Editing a nanobody against an NYN domain-containing protein

The target is an NYN domain-containing protein from the Patescibacteria group.

Target sequence, possibly one domain of the protein: MATTLHLKGPTVVFIDWANVHGWQKTLKCEIDLDAVREVLKNYSEIEELRLYHGTDVHPSSVRFIERMRRHGYVVITKPVKYIEVRTDEGVQTHLRKCDFDIEICIDLFRALAQEKNGFIFFSGDGDFAPMYRELLRLHKQVIVVYAPKHIGKEVWEIPKGIFKIEVRKLLPQNCFREKSSPGPCDPGA

Starting nanobody, numbered sequentially rather than by an antibody scheme: EVQLVESGGGLVQPGGSLRLSCAASGRTSSLNDMGWFRQAPGQEREFVALINIRDGSADYSDSAKGRFTISRDNAKNTVYLQMNSLKPEDTGVYFCAAEEGGFGFLDYWGQGTQVTVSS

Co-folded model of the target and the binder:
């Protein structure tokens, strides 16, 4: 049974899509962002859903961004960089680099200036632990949504005051689809 | 765990043609798009062409339109890039890439094949 959040005031949601997309391997399922949006819009306190996504400059990436905007996300994006590196064996390979730590932090402090009270983060990134501690010092509601094995030690060790919840406990089953699995029934049969 | 292997690169004179191939192996059933990117030394990687694996629809960069054609052979899990009227500006390493699931990520990349256009 999915947990219902009790939000204390105006709330902003921050979704680090590369982080959440990475959870899908551990969860063995796809996360349906349209269904996620429908679930989250049932909270009247949630005033903004922010989706942070690095994009490759090509038509498929553009279509994804446009679709998410039509479905009610504020999409923050920037180009992905590919950095050539060599392994210790001398093999040339590529590192895909795009992180939003600074952009999320800036947007968070803008939300604080607008007197938002609640902050929900879909990210397990331990680098955000100092940011969460500051929000708690300011008496803000902080909720961290994570997947198993995808929460940093630094966040896990924050003492009482922060609410940490597994994504499967927060979101109902219809937000998840098994990868490569056909539907249970084909209407055309 | 999809592997992409490019082939068909080489040295060609301006105005010449090359055909690149990208063979996909592994769990390919979840792939949505496959396509080509290129990178010249000191430059950022740029989009060239993309094809939808299921319906065959294709997209091209402005620099590729009219000269390059992307195609697929689903029986071989392979996409091709036919490059005609090649220019020195087309020189670079051409990478095959594939998108899984339609989530706005190019999840898999090949190692690349060198294309050199010079007189």
């Amino acid at each position: 049974m999915a947990t219902t959040l009790h939000l204390k005031g105006p709330t902003v949601v921050f979704i680090d899509w590369a982080n959440v997309h990475g959870w899908q391997k551990t969860l063995k399922c796809e996360i349906d962002l349209d269904a996620v949006r429908e679930v989250l819009k049932n909270y009247s306190e949630i005033e903004e859903l922010r989706l942070y996504h690095g994009t490759d400059v090509h038509p498929s990436s553009v279509r994804f961004i446009e679709r998410m905007r039509r479905h009610g996300y504020v999409v923050i994006t920037k180009p992905v960089k590919y950095i050539e590196v060599r392994t210790d064996e001398g093999v040339q390979t590529h590192l895909r680099k795009c992180d939003f730590d600074i952009e999320i932090c800036i947007d968070l402090f803008r939300a604080l200036a607008q007197e938002k009270n609640g902050f929900i983060f879909f990210s397990g990134d331990g680098d955000f632990a100092p940011m969460y501690r500051e929000l708690l010092r300011l008496h803000k509601q902080v909720i961290v949504v994570y997947a198993p094995k995808h929460i940093g030690k630094e966040v896990w060790e924050i003492p009482k005051g922060i609410f940490k919840i597994e994504v499967r406990k927060l979101l109902p089953q219809n937000c998840f689809r098994e990868k490569s699995s056909p539907g249970p029934c084909d209407p055309g049969a | 765990e999809v592997q992409l292997v490019e082939s068909g690169g080489g040295l060609v004179q301006p105005g010449g043609s090359l055909r690149l191939s990208c063979a996909a192996s592994g769990r390919t059933s979840s792939l949505n798009d496959m396509g080509w990117f290129r990178q010249a030394p000191g430059q950022e990687r740029e989009f060239v062409a993309l094809i939808n694996i299921r319906d065959g629809s294709a997209d091209y960069s402005d620099s590729a339109k009219g000269r390059f054609t992307i195609s697929r052979d689903n029986a071989k899990n392979t996409v091709y890039l036919q490059m005609n009227s090649l220019k020195p500006e087309d020189t670079g390493v051409y990478f095959c890439a594939a998108e899984e699931g339609g989530f706005g990520f190019l999840d898999y990349w090949g190692q690349g094949t060198q294309v050199t256009v010079s007189s």

Every structure and binding outcome described here comes from computational prediction, not from measurement.

Q: Phe103 sits in the binder's CDR3 loop. How does F103Q compare with the starting design?

A: It is predicted to strengthen binding. Phe103 packs against the target's Trp17, His21 and Glu30, and its backbone hydrogen-bonds to Trp17. Gln103 keeps that bond and the packing on Trp17 and His21. It gives up Glu30 but adds hydrogen bonds to the target's Gln24 and the backbone of Ile31. The likely gain is that an amide can satisfy polar groups that a phenyl ring cannot. This candidate becomes the parent, the design on which further edits are made.

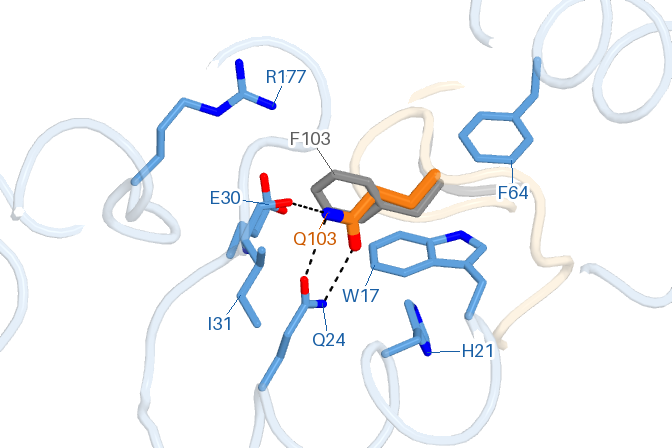
F103Q near the target's Trp17, His21, Gln24, Glu30 and Ile31, with the old side chain in gray, the new one in orange and target residues in blue. Dashes in these pictures mark polar contacts in a single prediction; only those that persist from model to model count as bonds in the text.

Q: What does the charge reversal E99K do in CDR3?

A: The candidate scores below the parent. Glu99 hydrogen-bonds to the target's Ser60, which Lys99 only grazes. The binder's Asp33 also loses its bonds to Ser60 and Arg63, and its Leu50 shifts from Ser60 to the target's His58. New contacts appear, from the binder's Gln103 to the target's Phe64 and a salt bridge from the binder's Asp107 to the target's Arg96, but evidently do not compensate. A positive charge may be unwelcome near the helix carrying Arg63, though so much moves that the cause is uncertain. Glu99 stays.

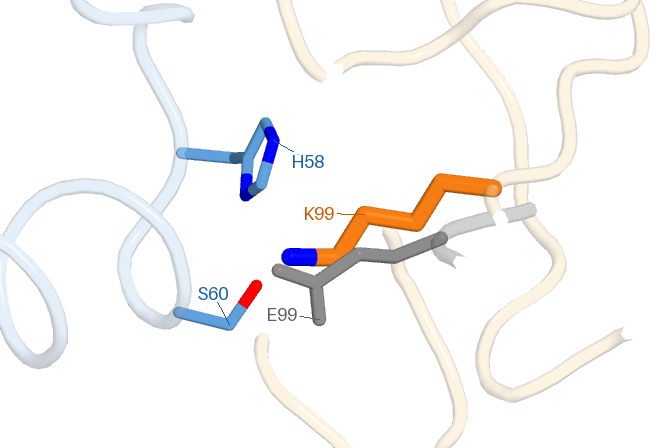
E99K beside the target's His58 and Ser60.

Q: How does F105L, also in CDR3, fare?

A: Predicted binding is weaker. Phe105 packs against Trp17, Ala18 and His21 on a target helix, and against His53 and Arg96 on the strands. Leu105 still meets Trp17, His21 and His53 but no longer reaches Ala18 or Arg96. Leucine is hydrophobic too, so the loss probably reflects its smaller size and the lack of a flat ring to lay against these neighbours. The parent keeps Phe105.

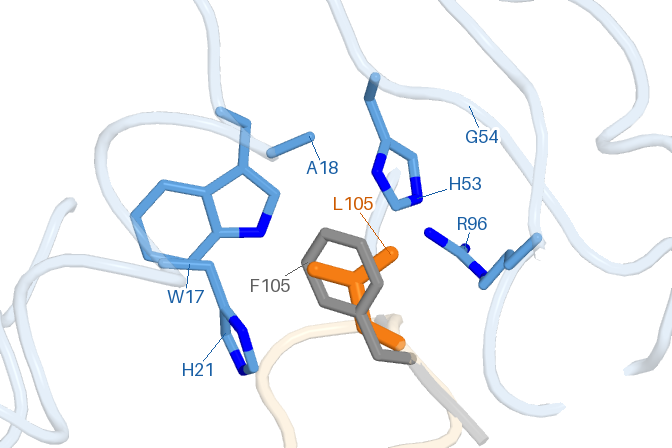
F105L among the target's Trp17, Ala18, His21, His53 and Arg96.

Q: What about F105V at the same position?

A: This edit is also predicted to weaken binding. Of the target residues that surround Phe105, the short, branched Val105 packs only on His21. Together with the leucine result, this suggests that the site needs enough bulk to span the gap from helix to strands. The edit is dropped.

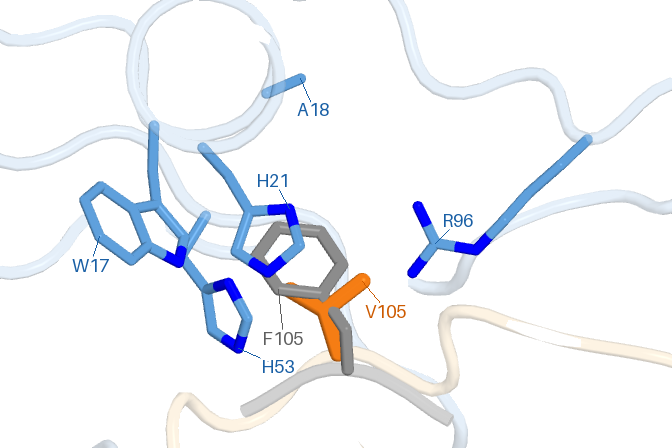
F105V with the target's Trp17, Ala18, His21, His53 and Arg96.

Q: G104N gives a CDR3 glycine a side chain. What is the result?

A: It scores below the parent. Gly104 hydrogen-bonds through its backbone to the target's His53. Asn104 packs on His53, Ser61 and Phe64, but that bond disappears. The binder's Asp33 also lets go of the target's Ser60 and Arg63, and its Leu50 leaves Ser60. There seems to be room for a side chain here, but the added packing may not repay the lost polar contacts. The parent is unchanged.

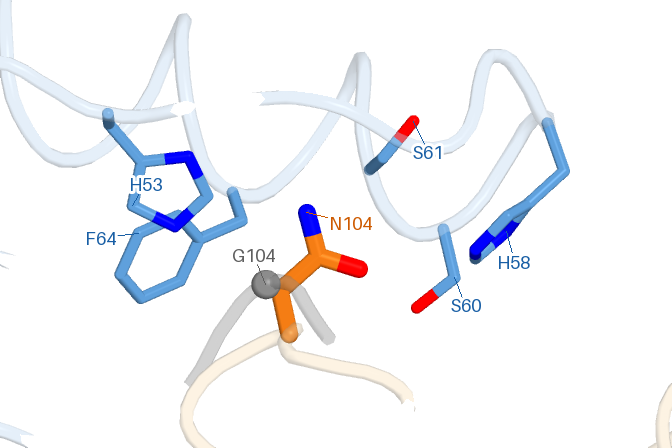
G104N near the target's His53, Ser61 and Phe64.

Q: In CDR1, what is the effect of S29L?

A: Predicted binding is about the same. Ser29 has no steady contact with the target, and Leu29 merely brushes Ser180 in a target loop. The binder's Gln103 picks up packing on the target's Glu30, with no evident benefit. Position 29 appears too peripheral for a larger hydrophobic side chain to bury much surface. Serine is retained.

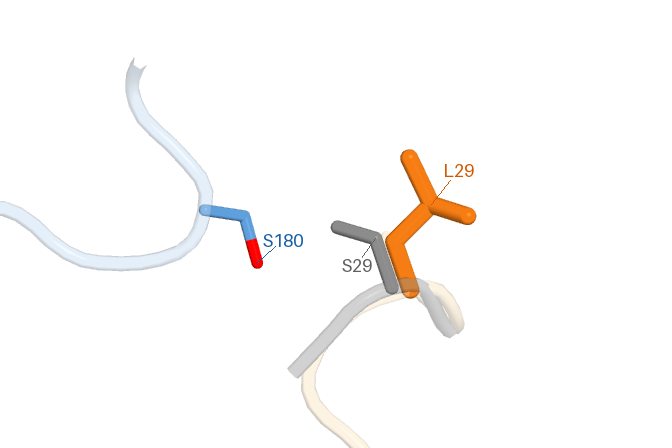
S29L and the target's Ser180.

Q: D33M replaces a charged CDR1 residue with a nonpolar one. How does the candidate compare?

A: It is predicted to bind more tightly. Asp33 hydrogen-bonds to the target's Ser60 and forms a salt bridge with Arg63, whereas Met33 touches both only lightly. The binder's Leu50 moves its packing from Ser60 to the target's His58. These contacts do not readily explain the gain. One possibility is that the aspartate's bonds barely repay the cost of stripping water from its charge. The candidate, carrying F103Q and D33M, becomes the parent.

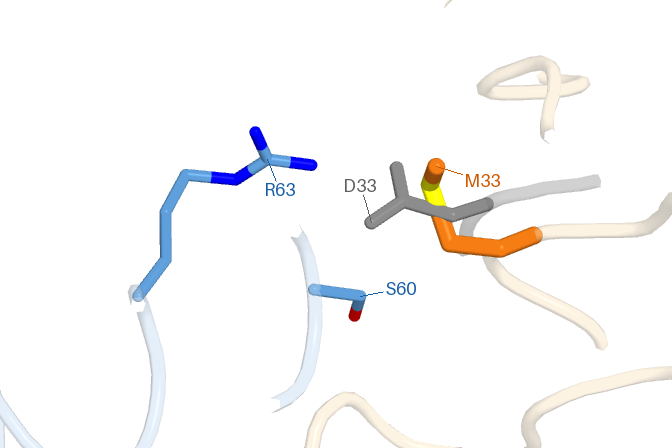
D33M beside the target's Ser60 and Arg63.

Q: Back in CDR3, what does G104D do?

A: The candidate scores above the parent. In place of the glycine's backbone bond to the target's His53, Asp104 hydrogen-bonds to His53 and Ser61 while packing on both and on Phe64. The rest of the loop gives up some contacts: Glu99 loses its bond to the target's Ser60, Gly102 its backbone bond to Arg67, and Leu106 its packing on His58.

Asparagine made similar packing in an earlier parent without these hydrogen bonds. That suggests the benefit comes from a carboxylate, a strong acceptor, placed between the histidine and the serine. G104D joins F103Q and D33M in the new parent.

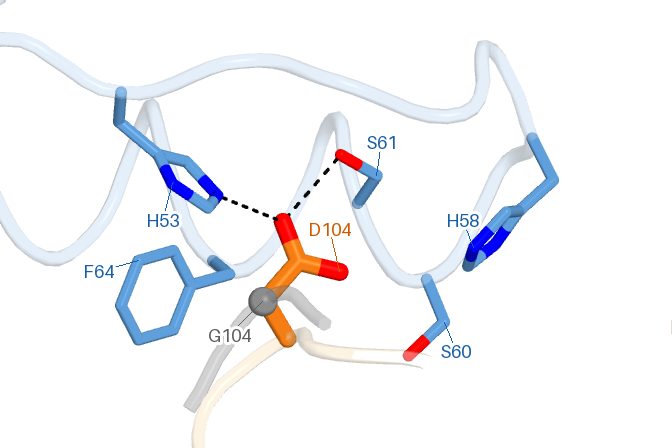
G104D near the target's His53, Ser61 and Phe64.

Q: What happens with Q103L in CDR3?

A: It scores far below the parent. No reliable bound structure is predicted, so the leucine's contacts cannot be described. In the current parent, Gln103 packs on the target's Trp17 and Glu30 and hydrogen-bonds to His21, Gln24 and the backbone of Ile31, while its own backbone bonds to Trp17. Leucine has no polar side-chain group to sustain this network. Phenylalanine was tolerated in the starting design, so leucine may fail by offering neither an amide's bonds nor a ring's broad face. Gln103 stays.

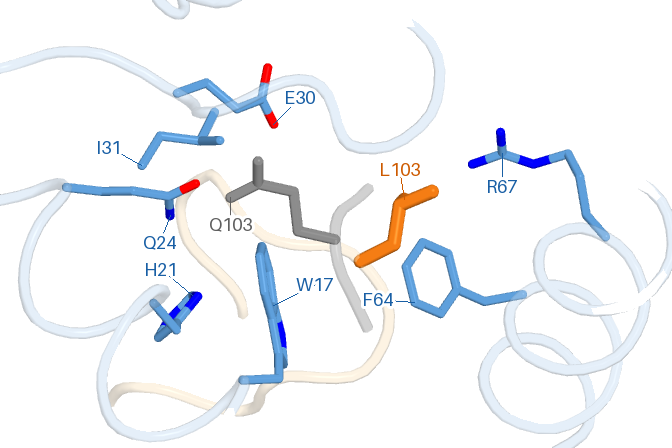
Q103L among the target's Trp17, His21, Gln24, Glu30 and Ile31.

Q: How does the CDR3 edit L106S fare?

A: Predicted binding weakens sharply. Leu106 packs against Asp56 in a target loop, and with Ser106 the complex cannot be modelled with confidence. That modest contact hardly accounts for so large a drop. The leucine may also brace CDR3 and hold the neighbouring Phe105 in place, which a small polar residue would do poorly. The edit is not kept.

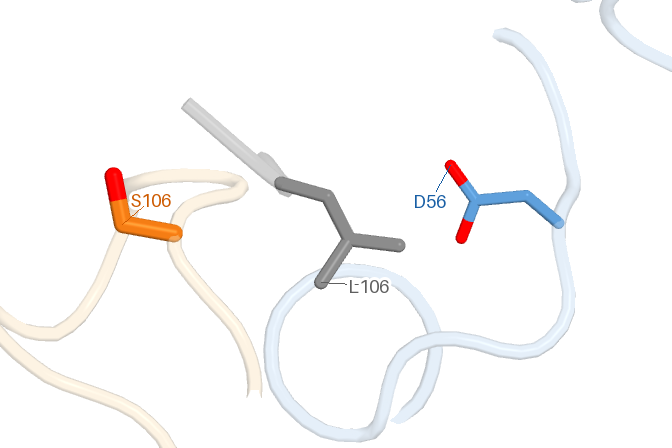
L106S and the target's Asp56.

Q: What does S29N do in CDR1?

A: The candidate scores about level with the parent. In this parent Ser29 just grazes the target's Ser180, and Asn29 makes no steady contact. Neither a hydrophobic nor a polar replacement has made a difference, which fits a position at the rim of the interface. Ser29 remains.

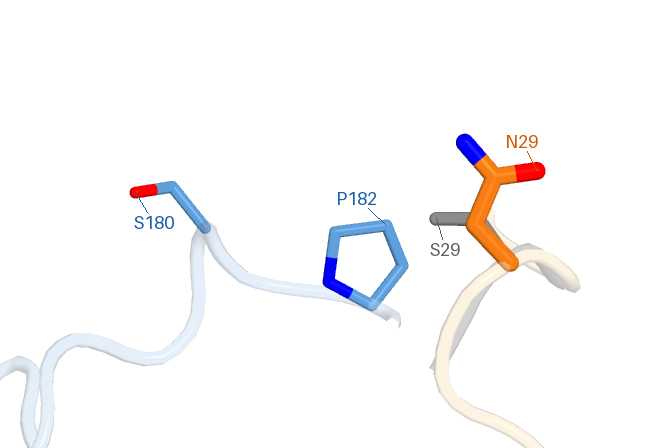
S29N near the target's Ser180 and Pro182.

Q: D107N turns a CDR3 carboxylate into an amide. What is the outcome?

A: This candidate is predicted to bind far more weakly. Asp107 hydrogen-bonds to the target's His21, and Asn107 yields no dependable placement on the target. The two side chains are nearly the same size, so charge or hydrogen-bonding pattern is the likely issue. The aspartate may be a better acceptor for His21, which the binder's Gln103 and Phe105 also contact, or it may help shape the loop. The parent keeps Asp107.

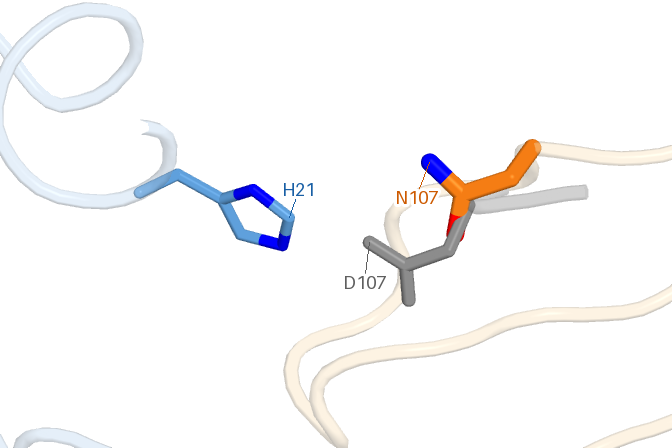
D107N beside the target's His21.

Q: How does D104S compare with the parent?

A: It scores far lower. Asp104 hydrogen-bonds to the target's His53 and Ser61. Ser104 still packs on Ser61 and Phe64, but bonds to the backbone of Ser60 instead and loses His53 altogether. The binder's Gln103 also loses its backbone bond to the target's Trp17, while its Ser30 gains packing on the target's Lys179. Short and uncharged, serine seems unable to anchor the loop at His53. The edit is discarded.

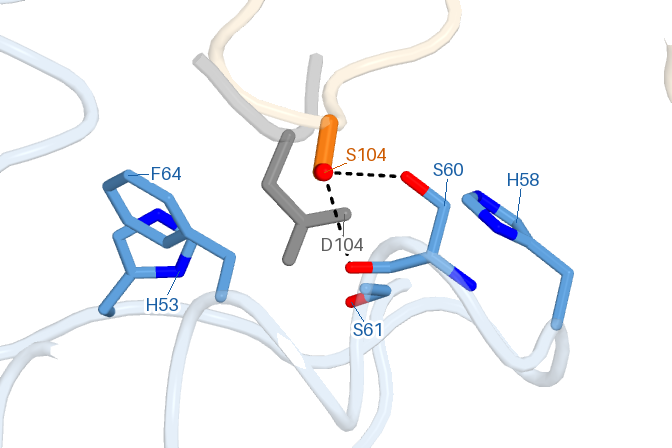
D104S with the target's His53, Ser60, Ser61 and Phe64.

Q: What is the effect of D104N?

A: The edit is predicted to weaken binding greatly. Asn104 preserves the packing on the target's His53, Ser61 and Phe64 and the hydrogen bond to Ser61, but not the bond to His53. The binder's Gln103 loses its bond to the target's Ile31 backbone, and its Phe105 pulls away from Trp17 and Ala18. Since size hardly changes, the carboxylate and its bond to His53 appear to help seat the neighbouring residues as well. Asp104 stays.

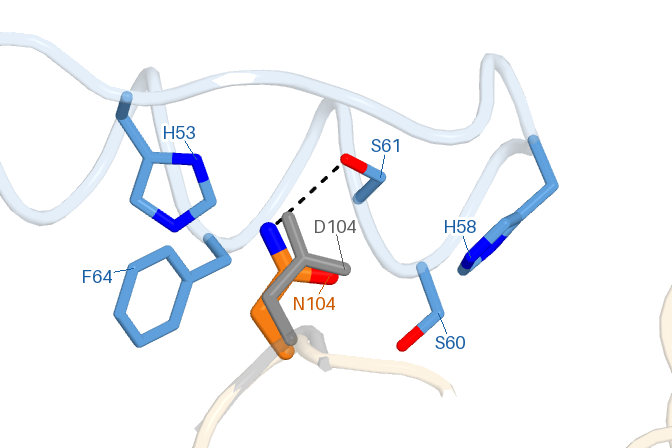
D104N near the target's His53, Ser61 and Phe64.

Q: And how does D104E fare?

A: Far below the parent is where it scores. No trustworthy bound arrangement emerges, so there are no new contacts to inspect. Glutamate keeps the negative charge but is one methylene longer, and it probably cannot fit its carboxylate between the target's His53 and Ser61 as aspartate does. Charge alone seems insufficient, and the parent is unchanged.

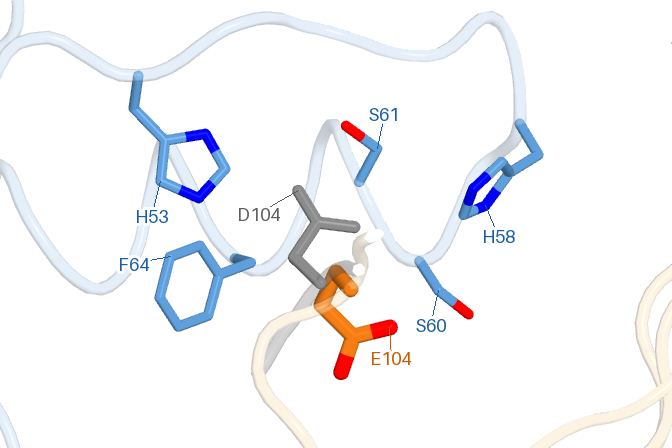
D104E with the target's His53, Ser61 and Phe64.

The best design overall carries D33M, F103Q and G104D. It scores far above the starting nanobody, and its interface is predicted with confidence.

Final sequence: EVQLVESGGGLVQPGGSLRLSCAASGRTSSLNMMGWFRQAPGQEREFVALINIRDGSADYSDSAKGRFTISRDNAKNTVYLQMNSLKPEDTGVYFCAAEEGGQDFLDYWGQGTQVTVSS

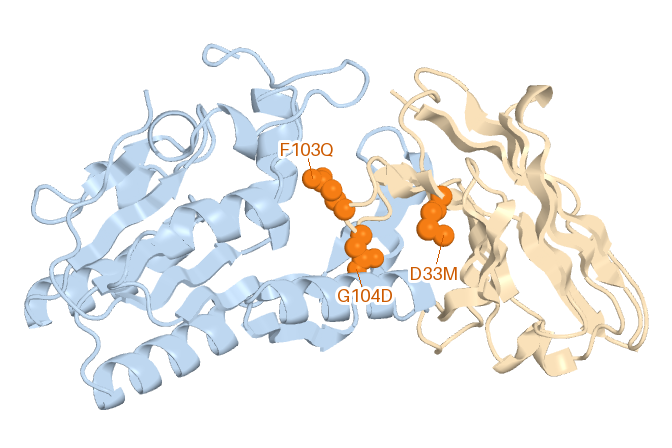
The whole final complex, with the target in pale blue, the binder in pale orange and the side chains that differ from the start as orange spheres.

Against this target, the predictions favor an interface carried by binder positions 103 to 107 in CDR3. Position 103 does best with glutamine, which packs on the target's Trp17 and bonds to His21, Gln24 and the Ile31 backbone. Position 104 favors aspartate, whose charge and length suit His53 and Ser61. Position 105 favors a large aromatic ring reaching from Trp17, Ala18 and His21 to His53 and Arg96. Leucine is preferred at 106, against Asp56, and aspartate at 107, bonded to His21. In CDR1, methionine is favored over aspartate at 33, while position 29 appears indifferent.

Other modelled contacts surround this core, though no edit tests them. The binder's Phe47, Leu50 and Asp59 cover the target's His58 and Pro59, with a salt bridge from Asp59 to Arg63. Its Phe37 meets the target's Asp56, its Glu44 meets Lys81, and its Arg45 and Trp109 pack on Tyr82.

The predictions argue against lysine at 99, leucine at 103, smaller aliphatic residues at 105 and serine at 106. They also disfavor neutralizing Asp107, and shortening, lengthening or neutralizing Asp104, where even the closest chemical relatives are expected to bind much more weakly.